Student: The target is an acyl-CoA dehydrogenase/oxidase C-terminal domain-containing protein from Halieaceae.

Target sequence: MRLIALAAEAVGIMGVLNAKTLEYTKTREQFGVAIGSYQALQHRMVDTMMAYEQSKSLLFKALCEYKQDPAMAAETVHALKVLIDRNGKHVFGEAIQMHGGMGMTDELDIGHYAKRLMMINTTFGDANYHRNRFIETAYAA

Starting minibinder: GDDDDDDDEEILEELAEELFDLLDDALEDDDSSSADDDAFLEGIAHALRIIASFLGDVETVYEVAEDELDDERVDRLKAYIERFQ

Tutor: Every structure and outcome here is computed, and none is confirmed by experiment.

Student: Are the binder changes L22→M, F40→Y, G43→H and I51→K predicted to improve binding, or are they a liability?

Tutor: A large predicted liability, with no reliable placement on the target. In helix 2, G43 lies close to target G12 and I13, where histidine may not fit, and lysine puts a charge where I51 meets target L59 and L63. The starting design remains the current lead.

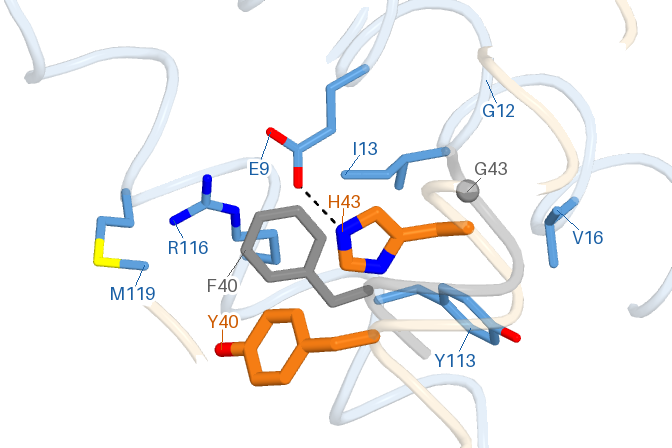
G43→H and F40→Y near target E9, G12, I13 and R116, with old side chains gray, new ones orange and target residues blue. In every panel, a dashed line is a polar contact in that particular model; a bond that most other predictions lack is treated as absent in the text.

Student: Would D7→A, F40→Y, I44→T and F84→Y be a step backward?

Tutor: No, a predicted step forward, and this becomes the current lead. Y40 keeps phenylalanine's contact with target R116 but leaves E9, which T44 now grazes. Y84 shifts from target V16 toward A19, and A7 lets go of K67. These contacts don't clearly explain the gain.

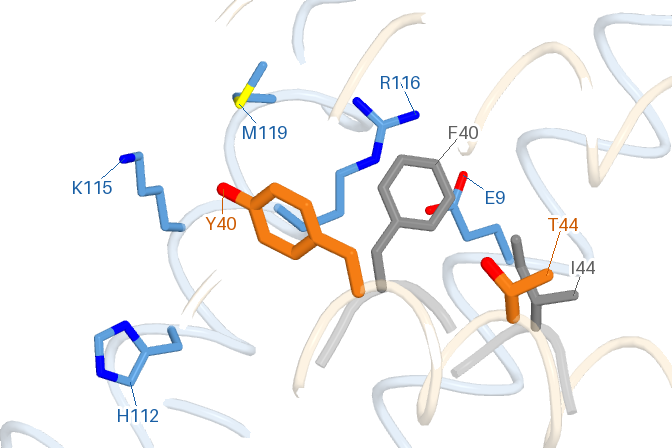
F40→Y and I44→T beside target E9 and R116.

Student: Tell me if D21→E, L22→M, D36→W and I51→Y compromise binding.

Tutor: Yes, predicted binding is badly compromised. E21 gains a salt bridge to target R2 and M22 reaches E9, but tryptophan gives up D36's hydrogen bond to target H112 and salt bridge to K115. Y51 may also be too bulky beside target L63.

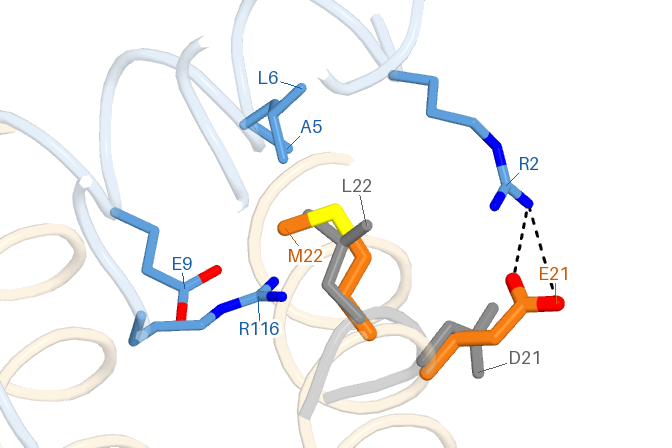
L22→M and D21→E near target R2, A5, L6 and E9.

Student: Does the design with I11→L, L22→I, H46→M and I50→D gain or lose predicted affinity?

Tutor: It gains, and becomes the current lead with all four changes. In helix 2, D50 trades isoleucine's contact with target F60 for a hydrogen bond to Y52, and its charge may suit nearby K56. M46, like histidine, covers target G12, G15 and V16. In helix 1, L11 stays on target Y66 and K67, while I22 adds R2. No single change can take the credit.

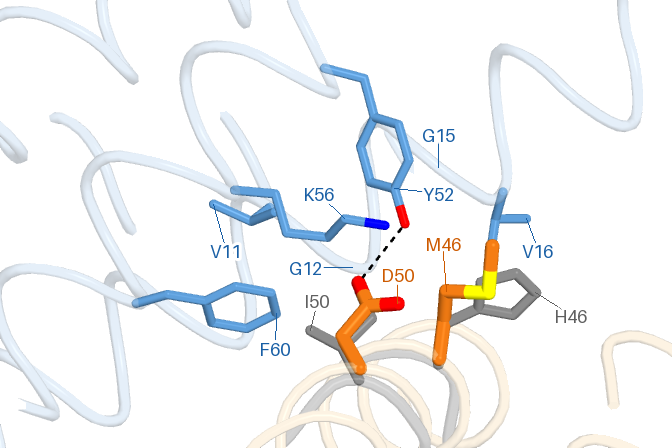
I50→D and H46→M facing target G12, G15, V16, Y52 and K56.

Student: Do L11→S, D31→P, S32→N and A39→G reduce the binder's hold?

Tutor: Yes, the predicted hold is much reduced. Serine loses L11's contact with the ring of target Y66. Glycine removes the methyl that A39 rests on target H112 and Y113, leaving a backbone hydrogen bond to Y113. The new loop residues make no lasting contact.

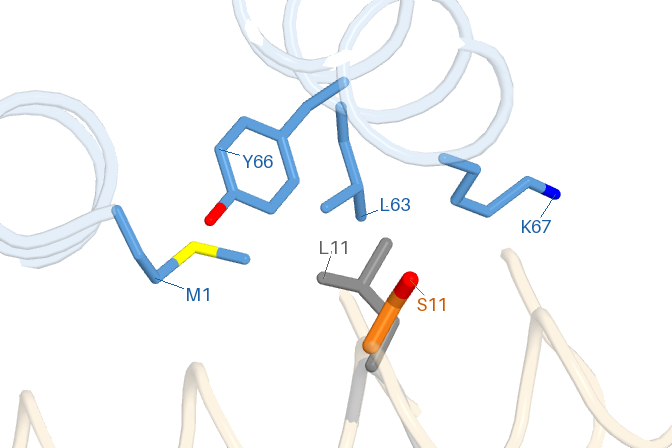
L11→S beside target Y66 and K67.

Student: Are L11→Q, I22→K, A47→G and D50→E an improvement or a liability?

Tutor: A large predicted liability, although E50 keeps the bond to target Y52 and forms a salt bridge with K56. Lost packing may outweigh that: Q11 leaves target Y66 and K67 for the backbone of L63, K22 retains only L6, and G47 hardly reaches A8.

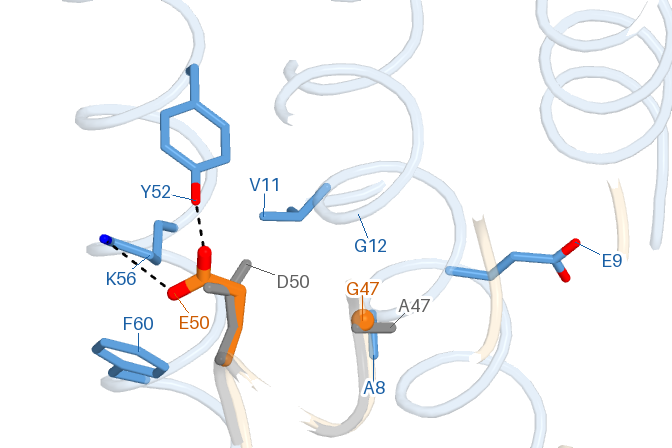
D50→E and A47→G near target A8, Y52 and K56.

Student: Would L19→F, D31→W, E42→R and Y84→H set the binder back?

Tutor: Yes, modelled binding worsens sharply. E42 has a salt bridge to target K20 and a hydrogen bond to Y113; arginine loses both and faces K20 with a like charge. H84 leaves target A19, and new contacts from F19 to target A8 and W31 to K115 evidently don't compensate.

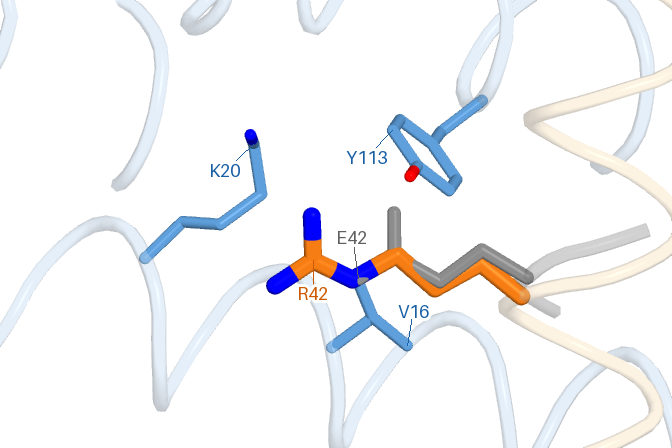
E42→R among target V16, K20 and Y113.

Student: Tell me if D21→E, I22→L, A35→E and Y40→F compromise binding.

Tutor: Yes, predicted binding is weaker. E21 pairs with target R2, F40 regains E9, and L22 and E35 keep their predecessors' partners. Binder L15 and F54 both lose target L63, but the contacts offer no clear explanation.

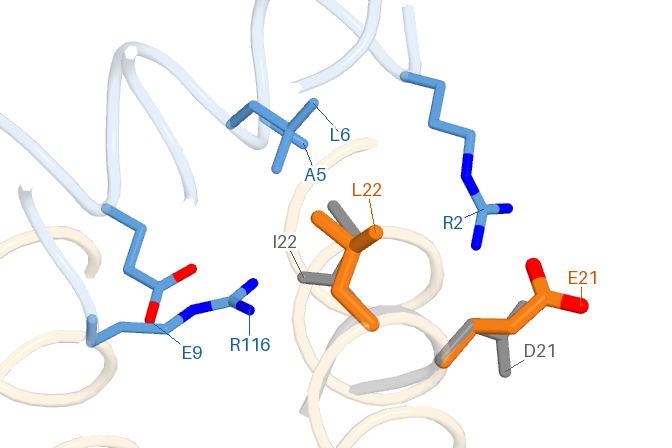
I22→L and D21→E beside target R2, A5 and L6.

Student: Does affinity rise or fall with E18→D, I22→M, Y40→D and T44→R?

Tutor: It is predicted to fall. The shorter D18 loses the salt bridge to target R2, and M22 leaves R2 too. D40 swaps target R116 for H112 and sits near the similarly charged E9. R44 pairs with target E9 but brings positive charge close to R116.

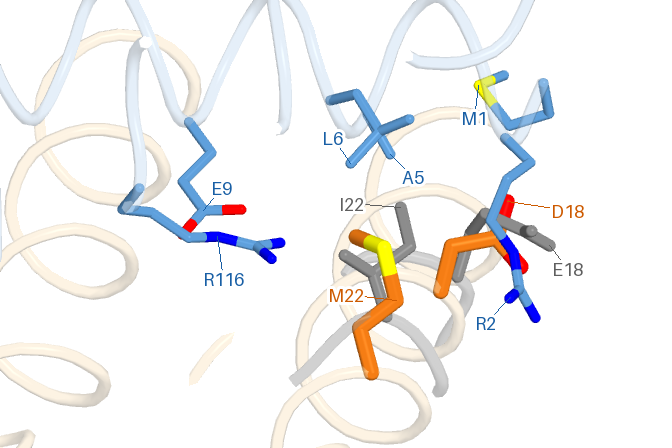
I22→M and E18→D near target M1, R2, A5 and L6.

Student: Do L11→I, A35→E, M46→H and D50→I loosen the hold?

Tutor: Yes, the predicted hold is looser. I11 and E35 keep the same partners. I50 adds packing on target V11 and F60 but cannot hydrogen-bond to Y52, which H46 does instead. Three changes restore starting residues, suggesting that L11, M46 and D50 help as a group, though A35→E clouds the comparison.

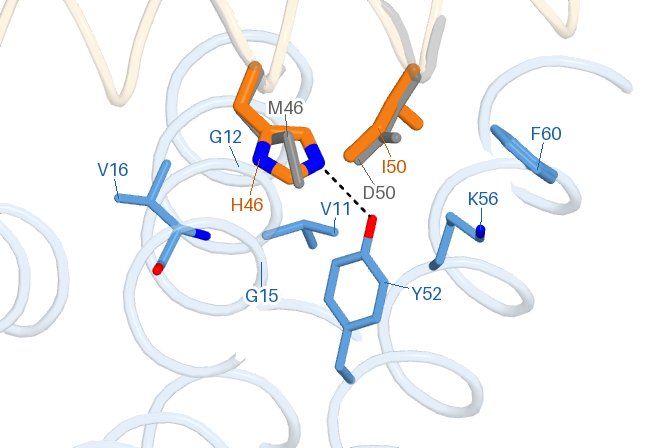
M46→H and D50→I facing target V11, V16, Y52 and F60.

Student: Do L11→D, E18→L, A35→S and D50→M help or hurt?

Tutor: They are predicted to hurt. D11 loses target Y66, L18 loses the salt bridge to R2, and S35 stays on H112. M50 spreads over target A8, V11, L59 and F60 but forfeits the Y52 bond, so broader nonpolar contact doesn't rescue this design.

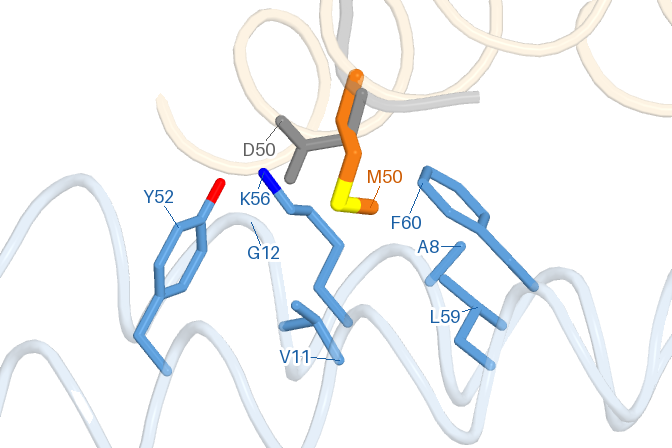
D50→M among target A8, V11, Y52, K56, L59 and F60.

Student: Would E18→Q, D31→E, Y40→W and G43→L be a step backward?

Tutor: Yes, a large predicted one. Q18 keeps only a hydrogen bond to target R2, W40 stays on R116, and E31 remains uninvolved. L43 presses on target E9, I13 and Y113 while several binder contacts elsewhere vanish, perhaps because a side chain here pushes the helix away.

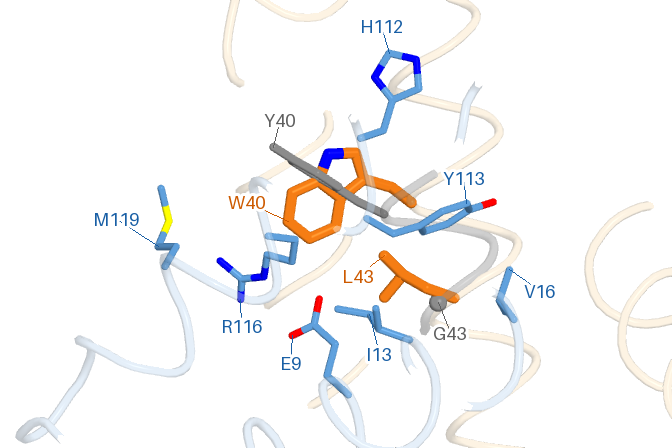
G43→L and Y40→W near target E9, I13, Y113 and R116.

Student: Tell me if E18→Q, L19→K, Y40→F and E42→F compromise binding.

Tutor: Yes, severely in the prediction, which finds no dependable complex. The changes remove the acids that pair with target R2 and K20, and put a charge where L19 lies on target A5. Any of these could contribute.

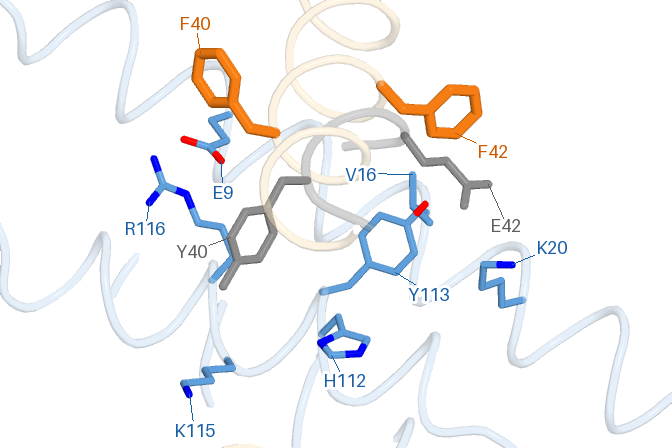
E42→F and Y40→F near target K20, Y113 and R116.

Student: Does the design with D25→E, A26→L, A47→G and D50→F gain or lose affinity?

Tutor: It loses a great deal of predicted affinity. E25 keeps the salt bridge to target R2, and L26 settles against R116. F50 reaches target V11, G12 and L59 but loses the Y52 bond. G47 gives up target A8, and glycine may also weaken the helix.

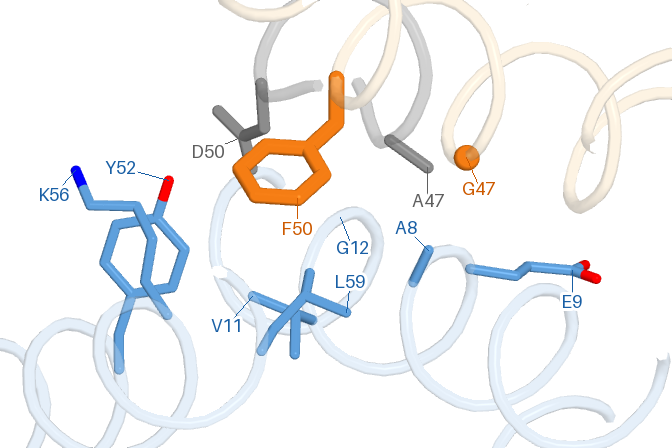
D50→F and A47→G near target A8, V11, Y52 and L59.

Student: Do D8→S, E14→D, E42→R and A47→P reduce the hold?

Tutor: Yes, the predicted hold drops sharply, and the binder's position is uncertain. Proline probably distorts helix 2 where it meets target A8. The acids pairing with target K67 and K20 are also gone, whereas E14 only grazes target M1 to begin with.

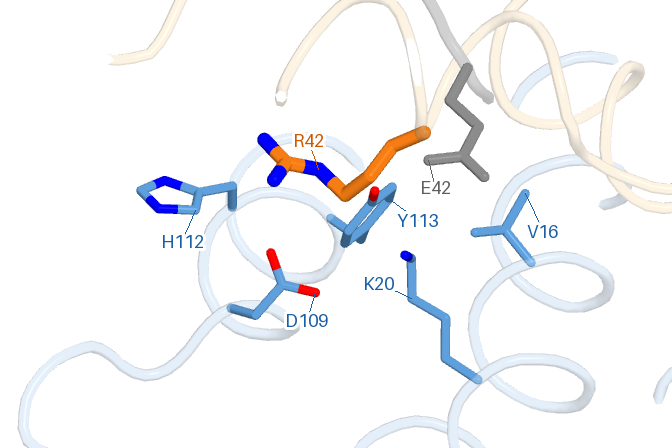
E42→R near target V16, K20 and Y113, with the variant laid onto the earlier design's pose.

Student: Are L11→V, L19→A, I51→A and V74→L an improvement or a liability?

Tutor: A large predicted liability, without a trustworthy pose. The first three shrink side chains that cover target Y66, A5 and L63 respectively, probably leaving gaps. V74, in helix 4, has no regular target contact to lose.

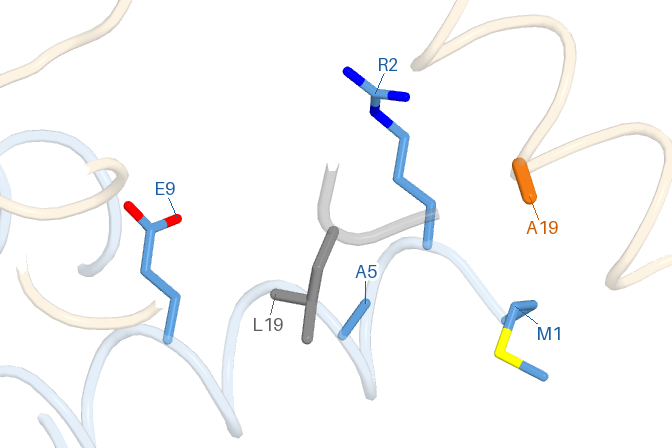
L19→A near target A5 and E9, with the variant laid onto the earlier design's pose.

Student: Would E18→Y, D36→E, A39→E and E42→Y set the binder back?

Tutor: Yes, predicted binding worsens. The salt bridges to target R2 from position 18, K115 from 36 and K20 from 42 all disappear. E39 also puts a negative charge beside target D109.

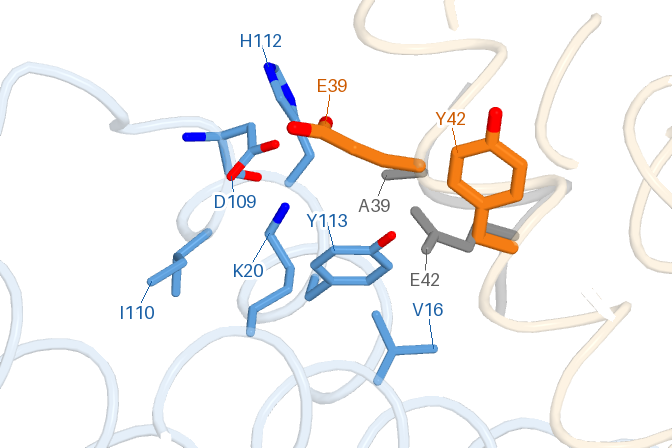
A39→E and E42→Y near target K20, D109, H112 and Y113.

Student: Tell me if D8→Y, L15→D, E42→Q and D50→T compromise binding.

Tutor: Yes, predicted binding suffers heavily, and no convincing complex forms. L15 sits among target M1, A5 and L63, nonpolar surroundings likely to disfavor aspartate. The other changes remove acids near target K67, K20 and K56.

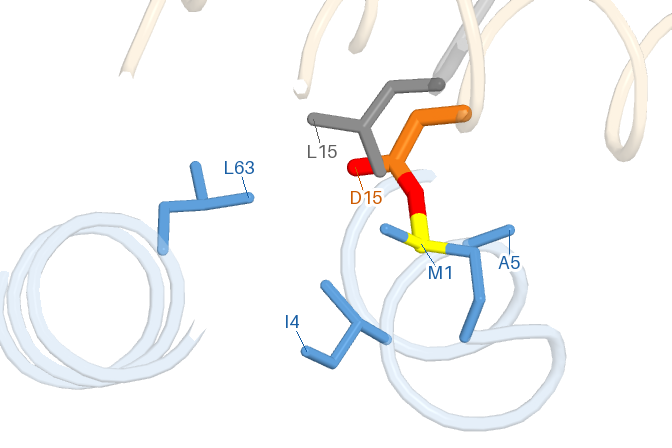
L15→D among target M1, I4, A5 and L63.

Student: Does affinity rise or fall with D8→G, D36→V, A39→S and D50→E?

Tutor: Neither; predicted affinity is about the same, and the current lead stays. E50 preserves the bond to target Y52 and contact with K56. The salt bridges to target K67 and K115 go, while S39 takes over hydrogen bonding to H112 from position 36. Those two bridges seem dispensable in this combination.

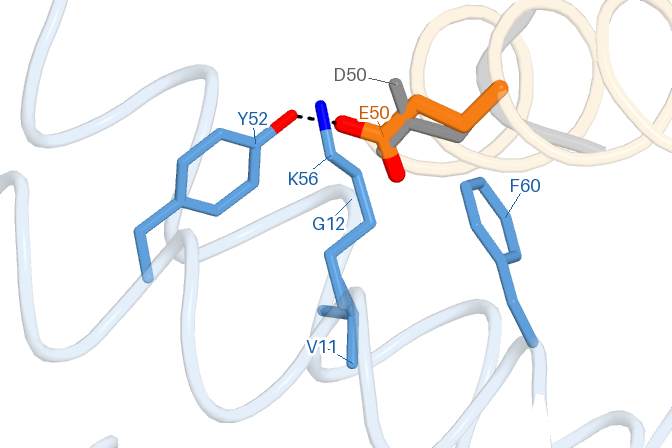
D50→E beside target Y52 and K56.

Student: Which design is best overall?

Tutor: The current lead, which has a confidently predicted interface and carries D7→A, I11→L, L22→I, F40→Y, I44→T, H46→M, I50→D and F84→Y.

Final sequence: GDDDDDADEELLEELAEELFDILDDALEDDDSSSADDDAYLEGTAMALRDIASFLGDVETVYEVAEDELDDERVDRLKAYIERYQ

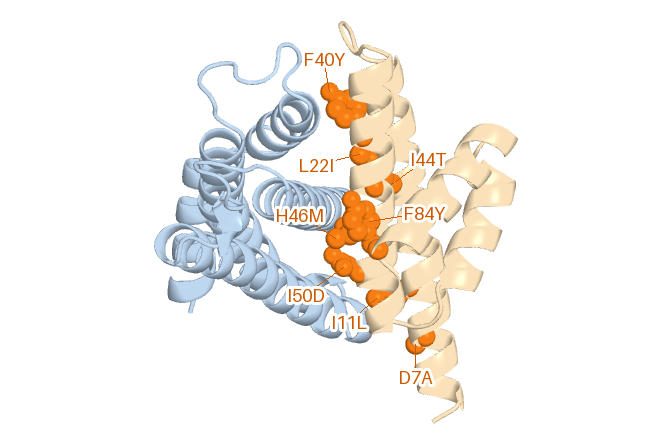
The final complex, with the target pale blue, the binder pale orange and side chains that differ from the start as orange spheres.

Student: What does this target want from a binder?

Tutor: Since the changes come in groups, each preference is an inference. On helix 1, the predictions favor medium-sized nonpolar side chains: L11 against target Y66 and K67, and L15, L19 and I22 around target A5. Acidic E18 and D25 meet target R2.

On helix 2, they favor small residues at 39, 43 and 47, where the binder lies close to the target. Y40 rests on target R116, M46 covers G12, G15 and V16, and I51 and F54 cover the nonpolar patch around L63. They also favor glutamate at 42, for target K20 and Y113, and aspartate or glutamate at 50, for target Y52 and K56.

They disfavor bulk at 43, glycine or proline at 47, and shrinking or charging the nonpolar side chains at 11, 15, 19 and 51. Replacing the acids at 18, 42 or 50 with uncharged or positive residues also accompanies weaker predicted binding, even when the newcomer touches more of the target.